The target is a head-tail adaptor protein from Alphaproteobacteria: MAVLTMTMMKAGAMRHQITLERMTETVQPSGAVTQIWASYATPRAEVVQQELTDYLSGAGEGTTGTIAFRLWYVPNVSTADRITYNGATYAISGVLEIANGRGLEIRAVTQ

The starting binder is a nanobody, numbered sequentially along its chain: QVQLVESGGGLVQPGRSLRLSCAASGYTIRLAEMAWYRQAPGKQRELVASITFNGTTKYADSVKGRFTISRDNGKNTVYLQMNSLKPEDTAVYYCNVIGFPYWGQGTQVTVSS

This is the structural model for those sequences.
């Protein structure tokens, strides 16, 4: 019963590398807005949930895939950020602080 | 395991008030967008109110001006203050972390004379 709460964070399960990216905007002299996504962290993460059929069908069918990661705490992650993982880009849909603030669970959807 | 426990429901007369609480364990709500949903018999679960991590709130039209969602990150708890209750507010109320499949058992609110 209580064991599940104590085992949410497993360092040995964090064998995937993800990239956290944040967007900034620059306004060119012409008035055009340029958006730049820059990496700010490359933590190891556990993949705790993904919908495999959505990945395969969403590429050509307009459906989206979902994925969830658990990782040690990284400051200032928000739903305005995105994740790059295994060559795909994911919009962060939710951020949850777990393990008494020592970790994060992030849920994301393909872009 | 993440747990959400709703409390504060009950049987009340129309026009009265109730305050619901949602206590979270296994995680902290500091970064989470939290929501209250309700489900009346024979109806689909509907969003009642939500609150972002920095305090921005949204409400269903049916409860605007009567209900207030709030959060206390220090107590790891989300509240729903329900004023001017009507019979149509009768439902089981659930809290949830938006974007996550974590739900509590709910708390029953019954508004009748």
């Amino acid at each position: 019963m209580a064991v599940l709460t104590m085992t949410m964070m497993k360092a040995g399960a964090m064998r995937h590398q993800i990239t956290l990216e944040r967007m900034t905007e620059t306004v060119q002299p012409s008035g055009a807005v340029t958006q730049i996504w820059a990496s700010y962290a490359t933590p190891r993460a556990e993949v705790v949930q993904q919908e495999l059929t959505d990945y395969l069908s969403g590429a050509g069918e307009g459906t989206t895939g979902t994925i969830a990661f658990r990782l040690w705490y990284v400051p200032n992650v928000s739903t305005a950020d995105r994740i790059t993982y295994n060559g795909a880009t994911y919009a962060i849909s939710g951020v949850l602080e777990i393990a008494n603030g020592r970790g994060l669970e992030i849920r994301a959807v393909t872009q | 395991q993440v747990q959400l426990v709703e409390s504060g429901g009950g049987l009340v007369q129309p026009g009265r008030s109730l305050r619901l609480s949602c206590a979270a364990s296994g995680y902290t709500i500091r970064l989470a967008e939290m929501a209250w949903y309700r489900q009346a018999p024979g109806k689909q679960r509907e969003l009642v109110a939500s609150i972002t991590f920095n305090g921005t709130t949204k409400y269903a039209d049916s409860v605007k001006g009567r209900f207030t969602i709030s959060r206390d990150n220090g107590k790891n708890t989300v509240y729903l203050q329900m004023n001017s209750l009507k019979p149509e507010d009768t439902a089981v109320y659930y809290c949830n972390v938006i974007g996550f499949p974590y739900w509590g058992q709910g708390t029953q609110v019954t508004v009748s004379s």

All structures and binding effects are computed rather than measured, and may be mistaken.

In the first trial, the predicted affinity conferred by G26D, L31G and F100L trails that of the parent, here the starting nanobody. In the parent, Gly26 of CDR1 grazes the target, Leu31 rests on target Val95, and Phe100 of CDR3 covers target Gly94, Val95, Leu96, Glu105 and Arg107. Shrinking two hydrophobic side chains may loosen this packing, but the variant cannot be placed reliably.

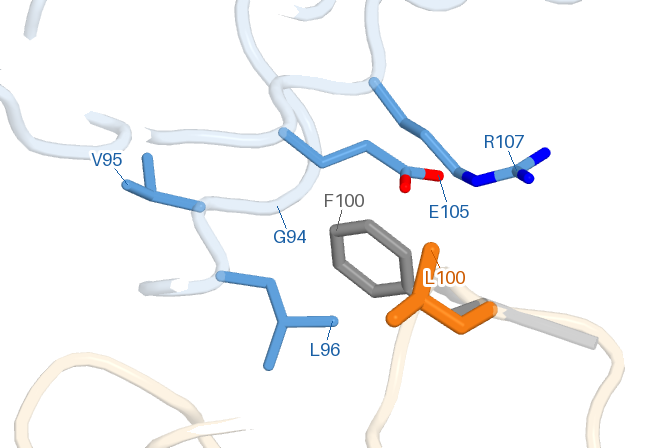
F100L overlaid on the parent's pose near target Val95, Leu96 and Arg107, with the old side chain gray, the new one orange and target residues blue. Each close-up shows one of several predicted models, with close polar atoms joined by dashes; a bond that most other predictions lack is treated as absent in the text.

Set against the parent, the modelled affinity of the F100A, P101L, Y102F variant comes out behind. Parent Pro101 lies against target Arg107, while Tyr102 contacts target Leu96 and hydrogen-bonds to Glu105. The new pose is uncertain, though losing the Phe100 ring and the Tyr102 hydroxyl could both be costly.

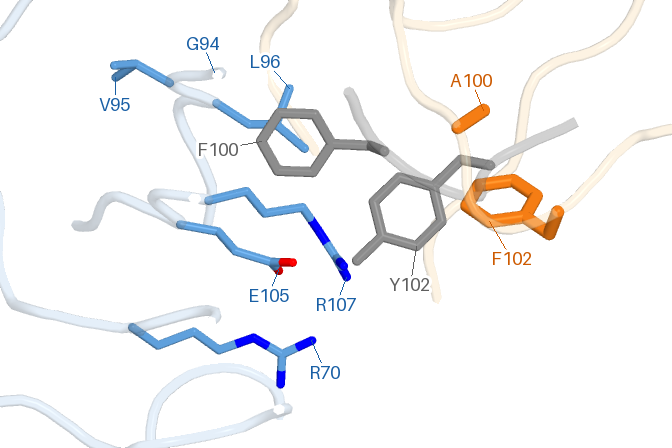
F100A and Y102F overlaid on the parent's pose near target Leu96, Glu105 and Arg107.

Built from the same parent, the T28P, L31N, E33W variant is predicted to be the weaker binder. Parent Thr28 hydrogen-bonds to target Glu97, including backbone to backbone, whereas Glu33 has no steady partner. No dependable pose emerges. Proline lacks an amide hydrogen and may disturb the backbone pairing, and asparagine is a polar replacement beside target Val95.

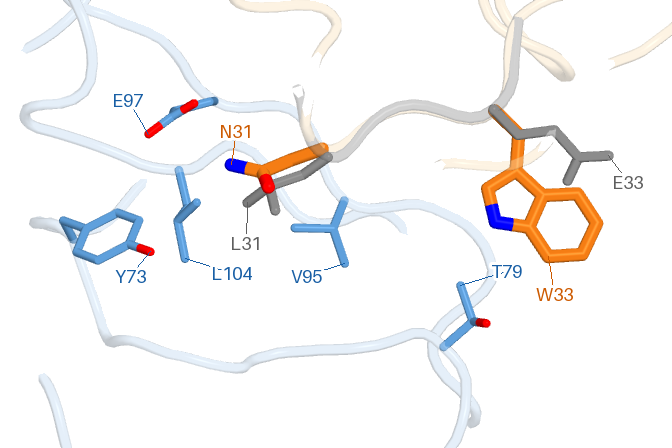
L31N and E33W overlaid on the parent's pose near target Tyr73, Thr79 and Val95.

The expected affinity conferred by A32W and P101W trails the parent's. Binder Ala32 only brushes target Val95 and Leu96, and Pro101 meets target Arg107. Two indole rings may crowd this surface, although their placement is unresolved.

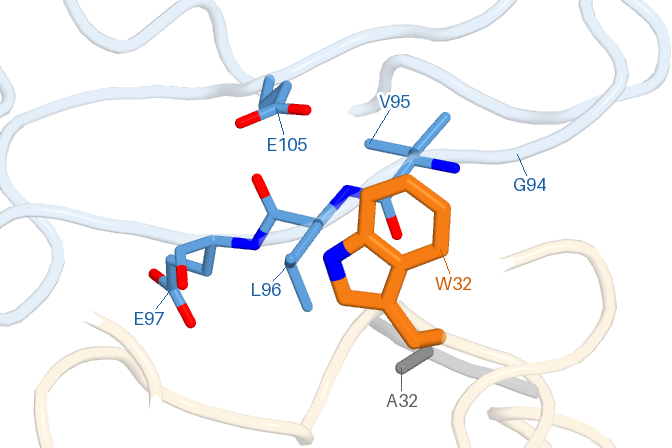
A32W overlaid on the parent's pose near target Val95 and Leu96.

The computed affinity of the L31F, T52N, F100L variant comes out behind the parent's. Thr52, in CDR2, has no consistent target contact, while Leu31 and Phe100 both meet target Val95. Shape may matter here as well as hydrophobicity, but there is no trustworthy pose to confirm this.

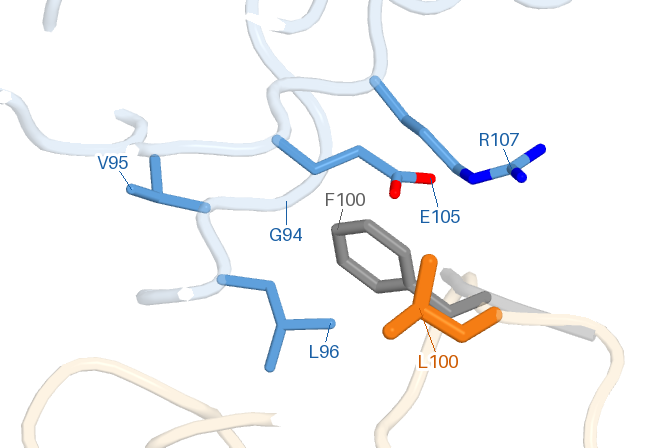
F100L overlaid on the parent's pose beside target Gly94, Val95, Leu96, Glu105 and Arg107.

The T28H, R30N, L31W variant is modelled as a weaker binder than the parent. Parent Arg30 forms a salt bridge with target Glu97 and a hydrogen bond with target Tyr73. Asparagine removes that charge, and the bulkier neighbors may upset the contacts with target Glu97 and Val95. The new geometry is uncertain.

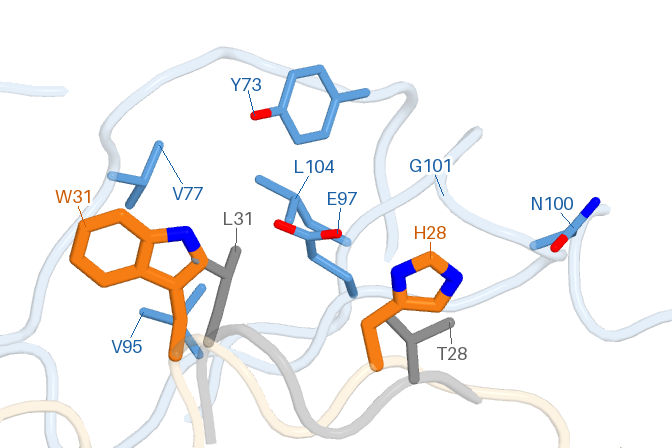
T28H and L31W with target Tyr73, Val95 and Glu97.

The affinity conferred by L31M, A32H and F100W is predicted to fall short of the parent's. All three original residues sit around target Val95, so longer or larger replacements may compete for space. No clear binding arrangement emerges.

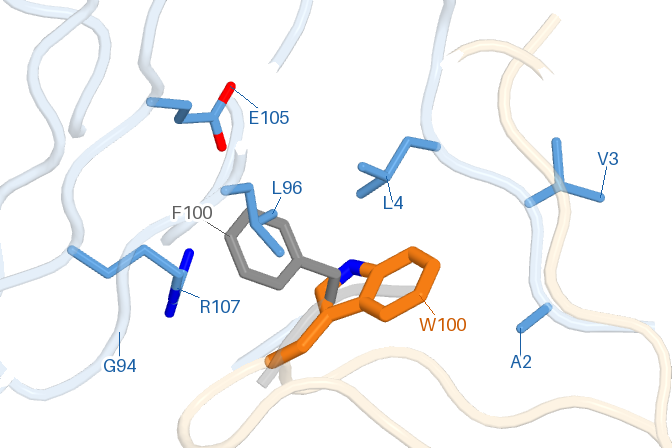
F100W with target Gly94, Leu96, Glu105 and Arg107.

Against the parent, the G99A, P101I, Y102G variant comes out behind in modelled affinity. Parent Gly99 and Pro101 lie by target Arg107, and Y102G deletes the side chain that reaches target Leu96 and Glu105. That deletion is a plausible cause, but it is not isolated and the pose is unreliable.

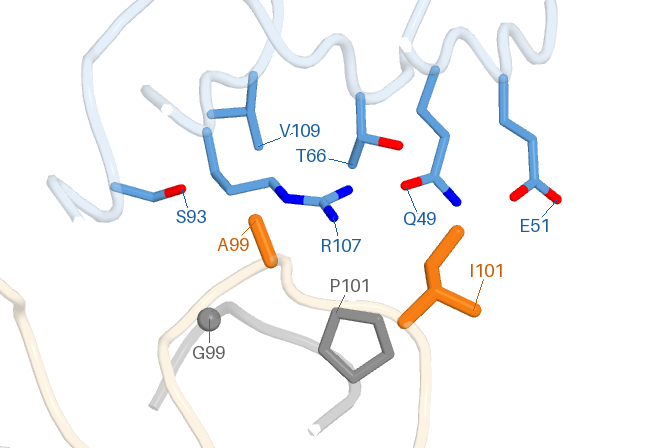
G99A and P101I with target Gln49, Ser93 and Arg107.

Made from the parent, the L31N, E33W variant is expected to bind more weakly. This pair is therefore unfavorable even without T28P. Its pose is unsettled, and either the loss of leucine against target Val95 or the added bulk at binder position 33 could be responsible.

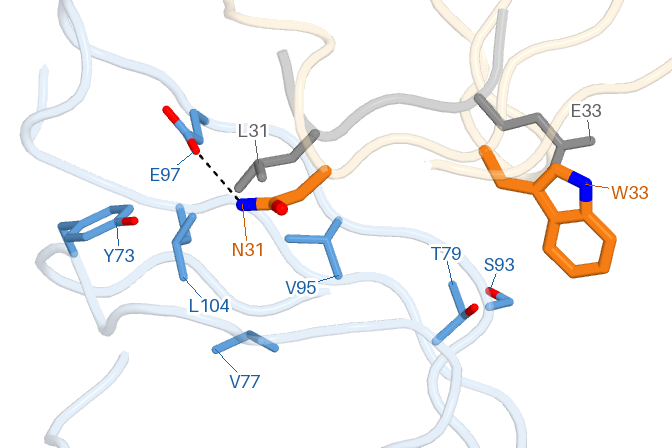
L31N and E33W with target Thr79, Val95 and Glu97.

The predicted affinity conferred by R30F alone trails that of the parent. Phenylalanine can supply neither the salt bridge to target Glu97 nor the hydrogen bond to target Tyr73. Although the variant is not placed with confidence, this single mutation suggests that arginine's polar contacts matter.

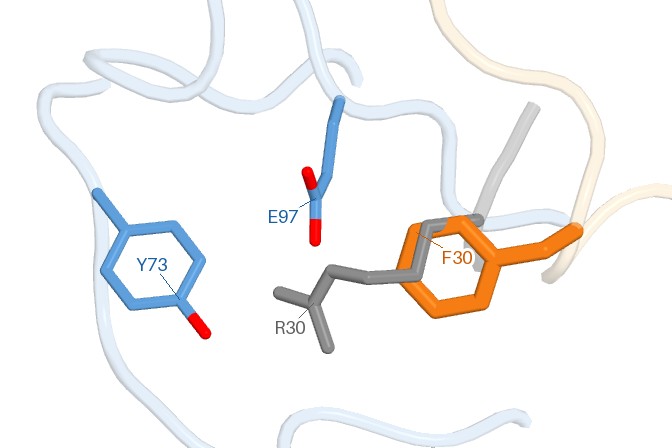
R30F with target Tyr73 and Glu97.

The computed affinity of the G99A variant, set against the parent, comes out ahead. Glycine scarcely reaches target Arg107, whereas alanine settles against target Ser93. The methyl group probably fills a small space and may also stiffen CDR3. Its benefit was apparently masked earlier by P101I and Y102G. G99A is carried forward.

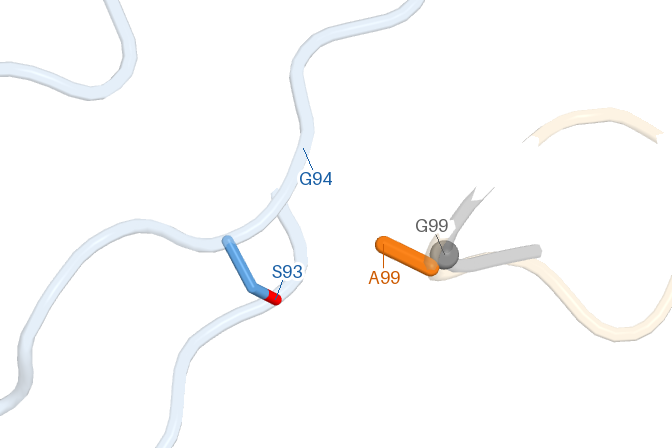
G99A with target Ser93 and Gly94.

Built from this new parent, the T28S variant is predicted to be neither appreciably stronger nor weaker. Serine keeps the backbone pairing with target Glu97 but trades the other hydrogen bond for packing. Binder Arg30 regains its bond to target Tyr73, while Leu31 loses contact with target Glu97. These shifts appear to cancel, and the parent is retained.

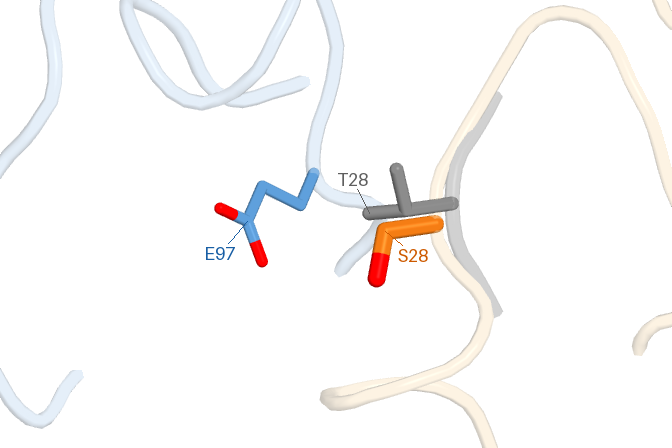
T28S with target Glu97.

The modelled affinity conferred by G26N and Y27F exceeds that of the parent. Binder position 26 stays peripheral, brushing target Met8 and now Ile98. The ring at position 27 keeps its contact with target Leu96 but loses Ile98. These contacts do not readily explain the gain. Both mutations enter the parent.

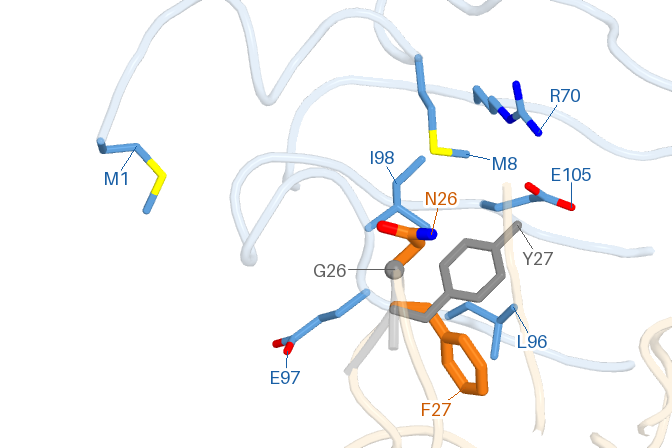
Y27F and G26N with target Met8, Leu96 and Ile98.

The predicted affinity of the F100G, Y102F variant comes out far behind the parent's. The mutations remove the ring spanning the target strands around Val95 and Arg107, together with the hydroxyl that bonds to target Glu105. No reliable pose remains, consistent with the loss of a central anchor, though the two effects cannot be separated.

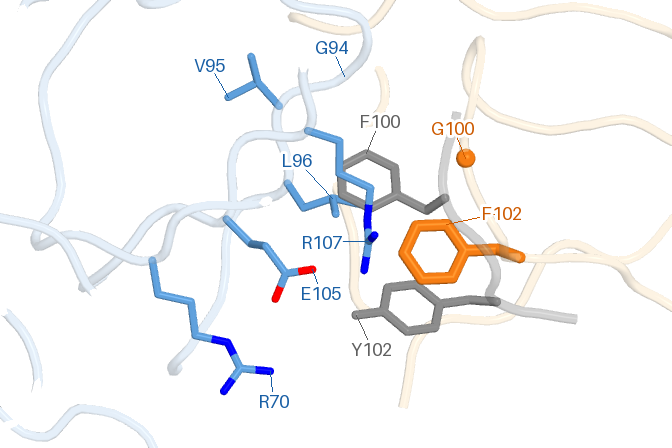
F100G and Y102F with target Val95, Leu96, Glu105 and Arg107.

Derived from the same parent, the F27W, A99P, P101A variant is computed to be much the weaker binder. Trp27 reaches target Ile98 as well as Leu96. Pro99 contacts target Ser93, Gly94 and Arg107, but lacks the backbone hydrogen bond that parent Ala99 makes to Arg107. Ala101 largely gives up proline's contact with that arginine, and Phe100 loses target Val95. A disturbed CDR3 may outweigh the added packing.

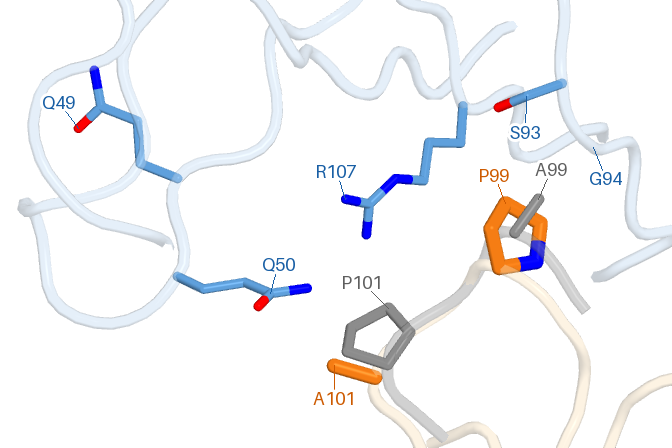
A99P and P101A with target Ser93, Gly94 and Arg107.

The expected affinity conferred by F27E, T28S and E33N exceeds the parent's. Where Phe27 lay on target Leu96, Glu27 lies against target Met6 and Ile98 and hydrogen-bonds to the target's Thr7 side chain and Thr7 and Ala99 backbone. Ser28 loses threonine's bonds to target Glu97, and Asn33 just reaches target Thr79. Binder Gln1 and Gln3 now contact target Leu4, and Gln1 pairs backbones with target Thr5, while binder Val97 leaves target Leu96. The new polar network plausibly drives the gain, although F27E is not tested alone. All three mutations are kept.

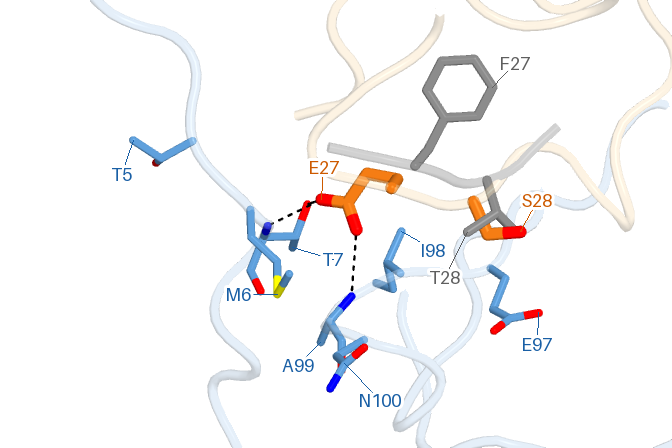
F27E and T28S with target Met6, Thr7, Glu97, Ile98 and Ala99.

The best design carries G26N, Y27E, T28S, E33N and G99A, and is predicted to bind far better than the starting nanobody: QVQLVESGGGLVQPGRSLRLSCAASNESIRLANMAWYRQAPGKQRELVASITFNGTTKYADSVKGRFTISRDNGKNTVYLQMNSLKPEDTAVYYCNVIAFPYWGQGTQVTVSS

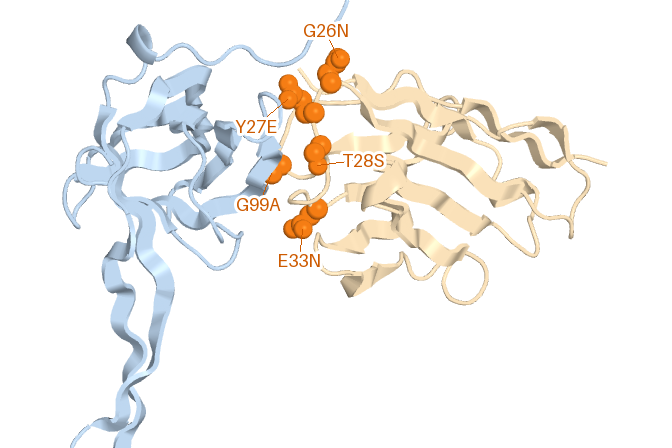
The final complex, with the target pale blue, the binder pale orange and side chains that differ from the start as orange spheres.

The predictions favor a binder whose CDR3 covers the target's exposed strands. Phe100 spans target residues 94 to 96 and 105 to 107, Tyr102 offers a ring to target Leu96 and a hydroxyl to Glu105, and a small alanine at position 99 fits against target Ser93. In CDR1, they favor a positive Arg30 opposite target Glu97 and an aliphatic Leu31 on target Val95. Polar Asn26 and Glu27, together with the binder's first residues, engage the target's N-terminal segment, while position 28 accepts threonine or serine. The predictions disfavor removing the charge at position 30. On the evidence of combined mutations, they also disfavor replacing Leu31, Phe100, Pro101 or Tyr102, adding bulky rings at 32 or 33, and placing proline at 28 or 99.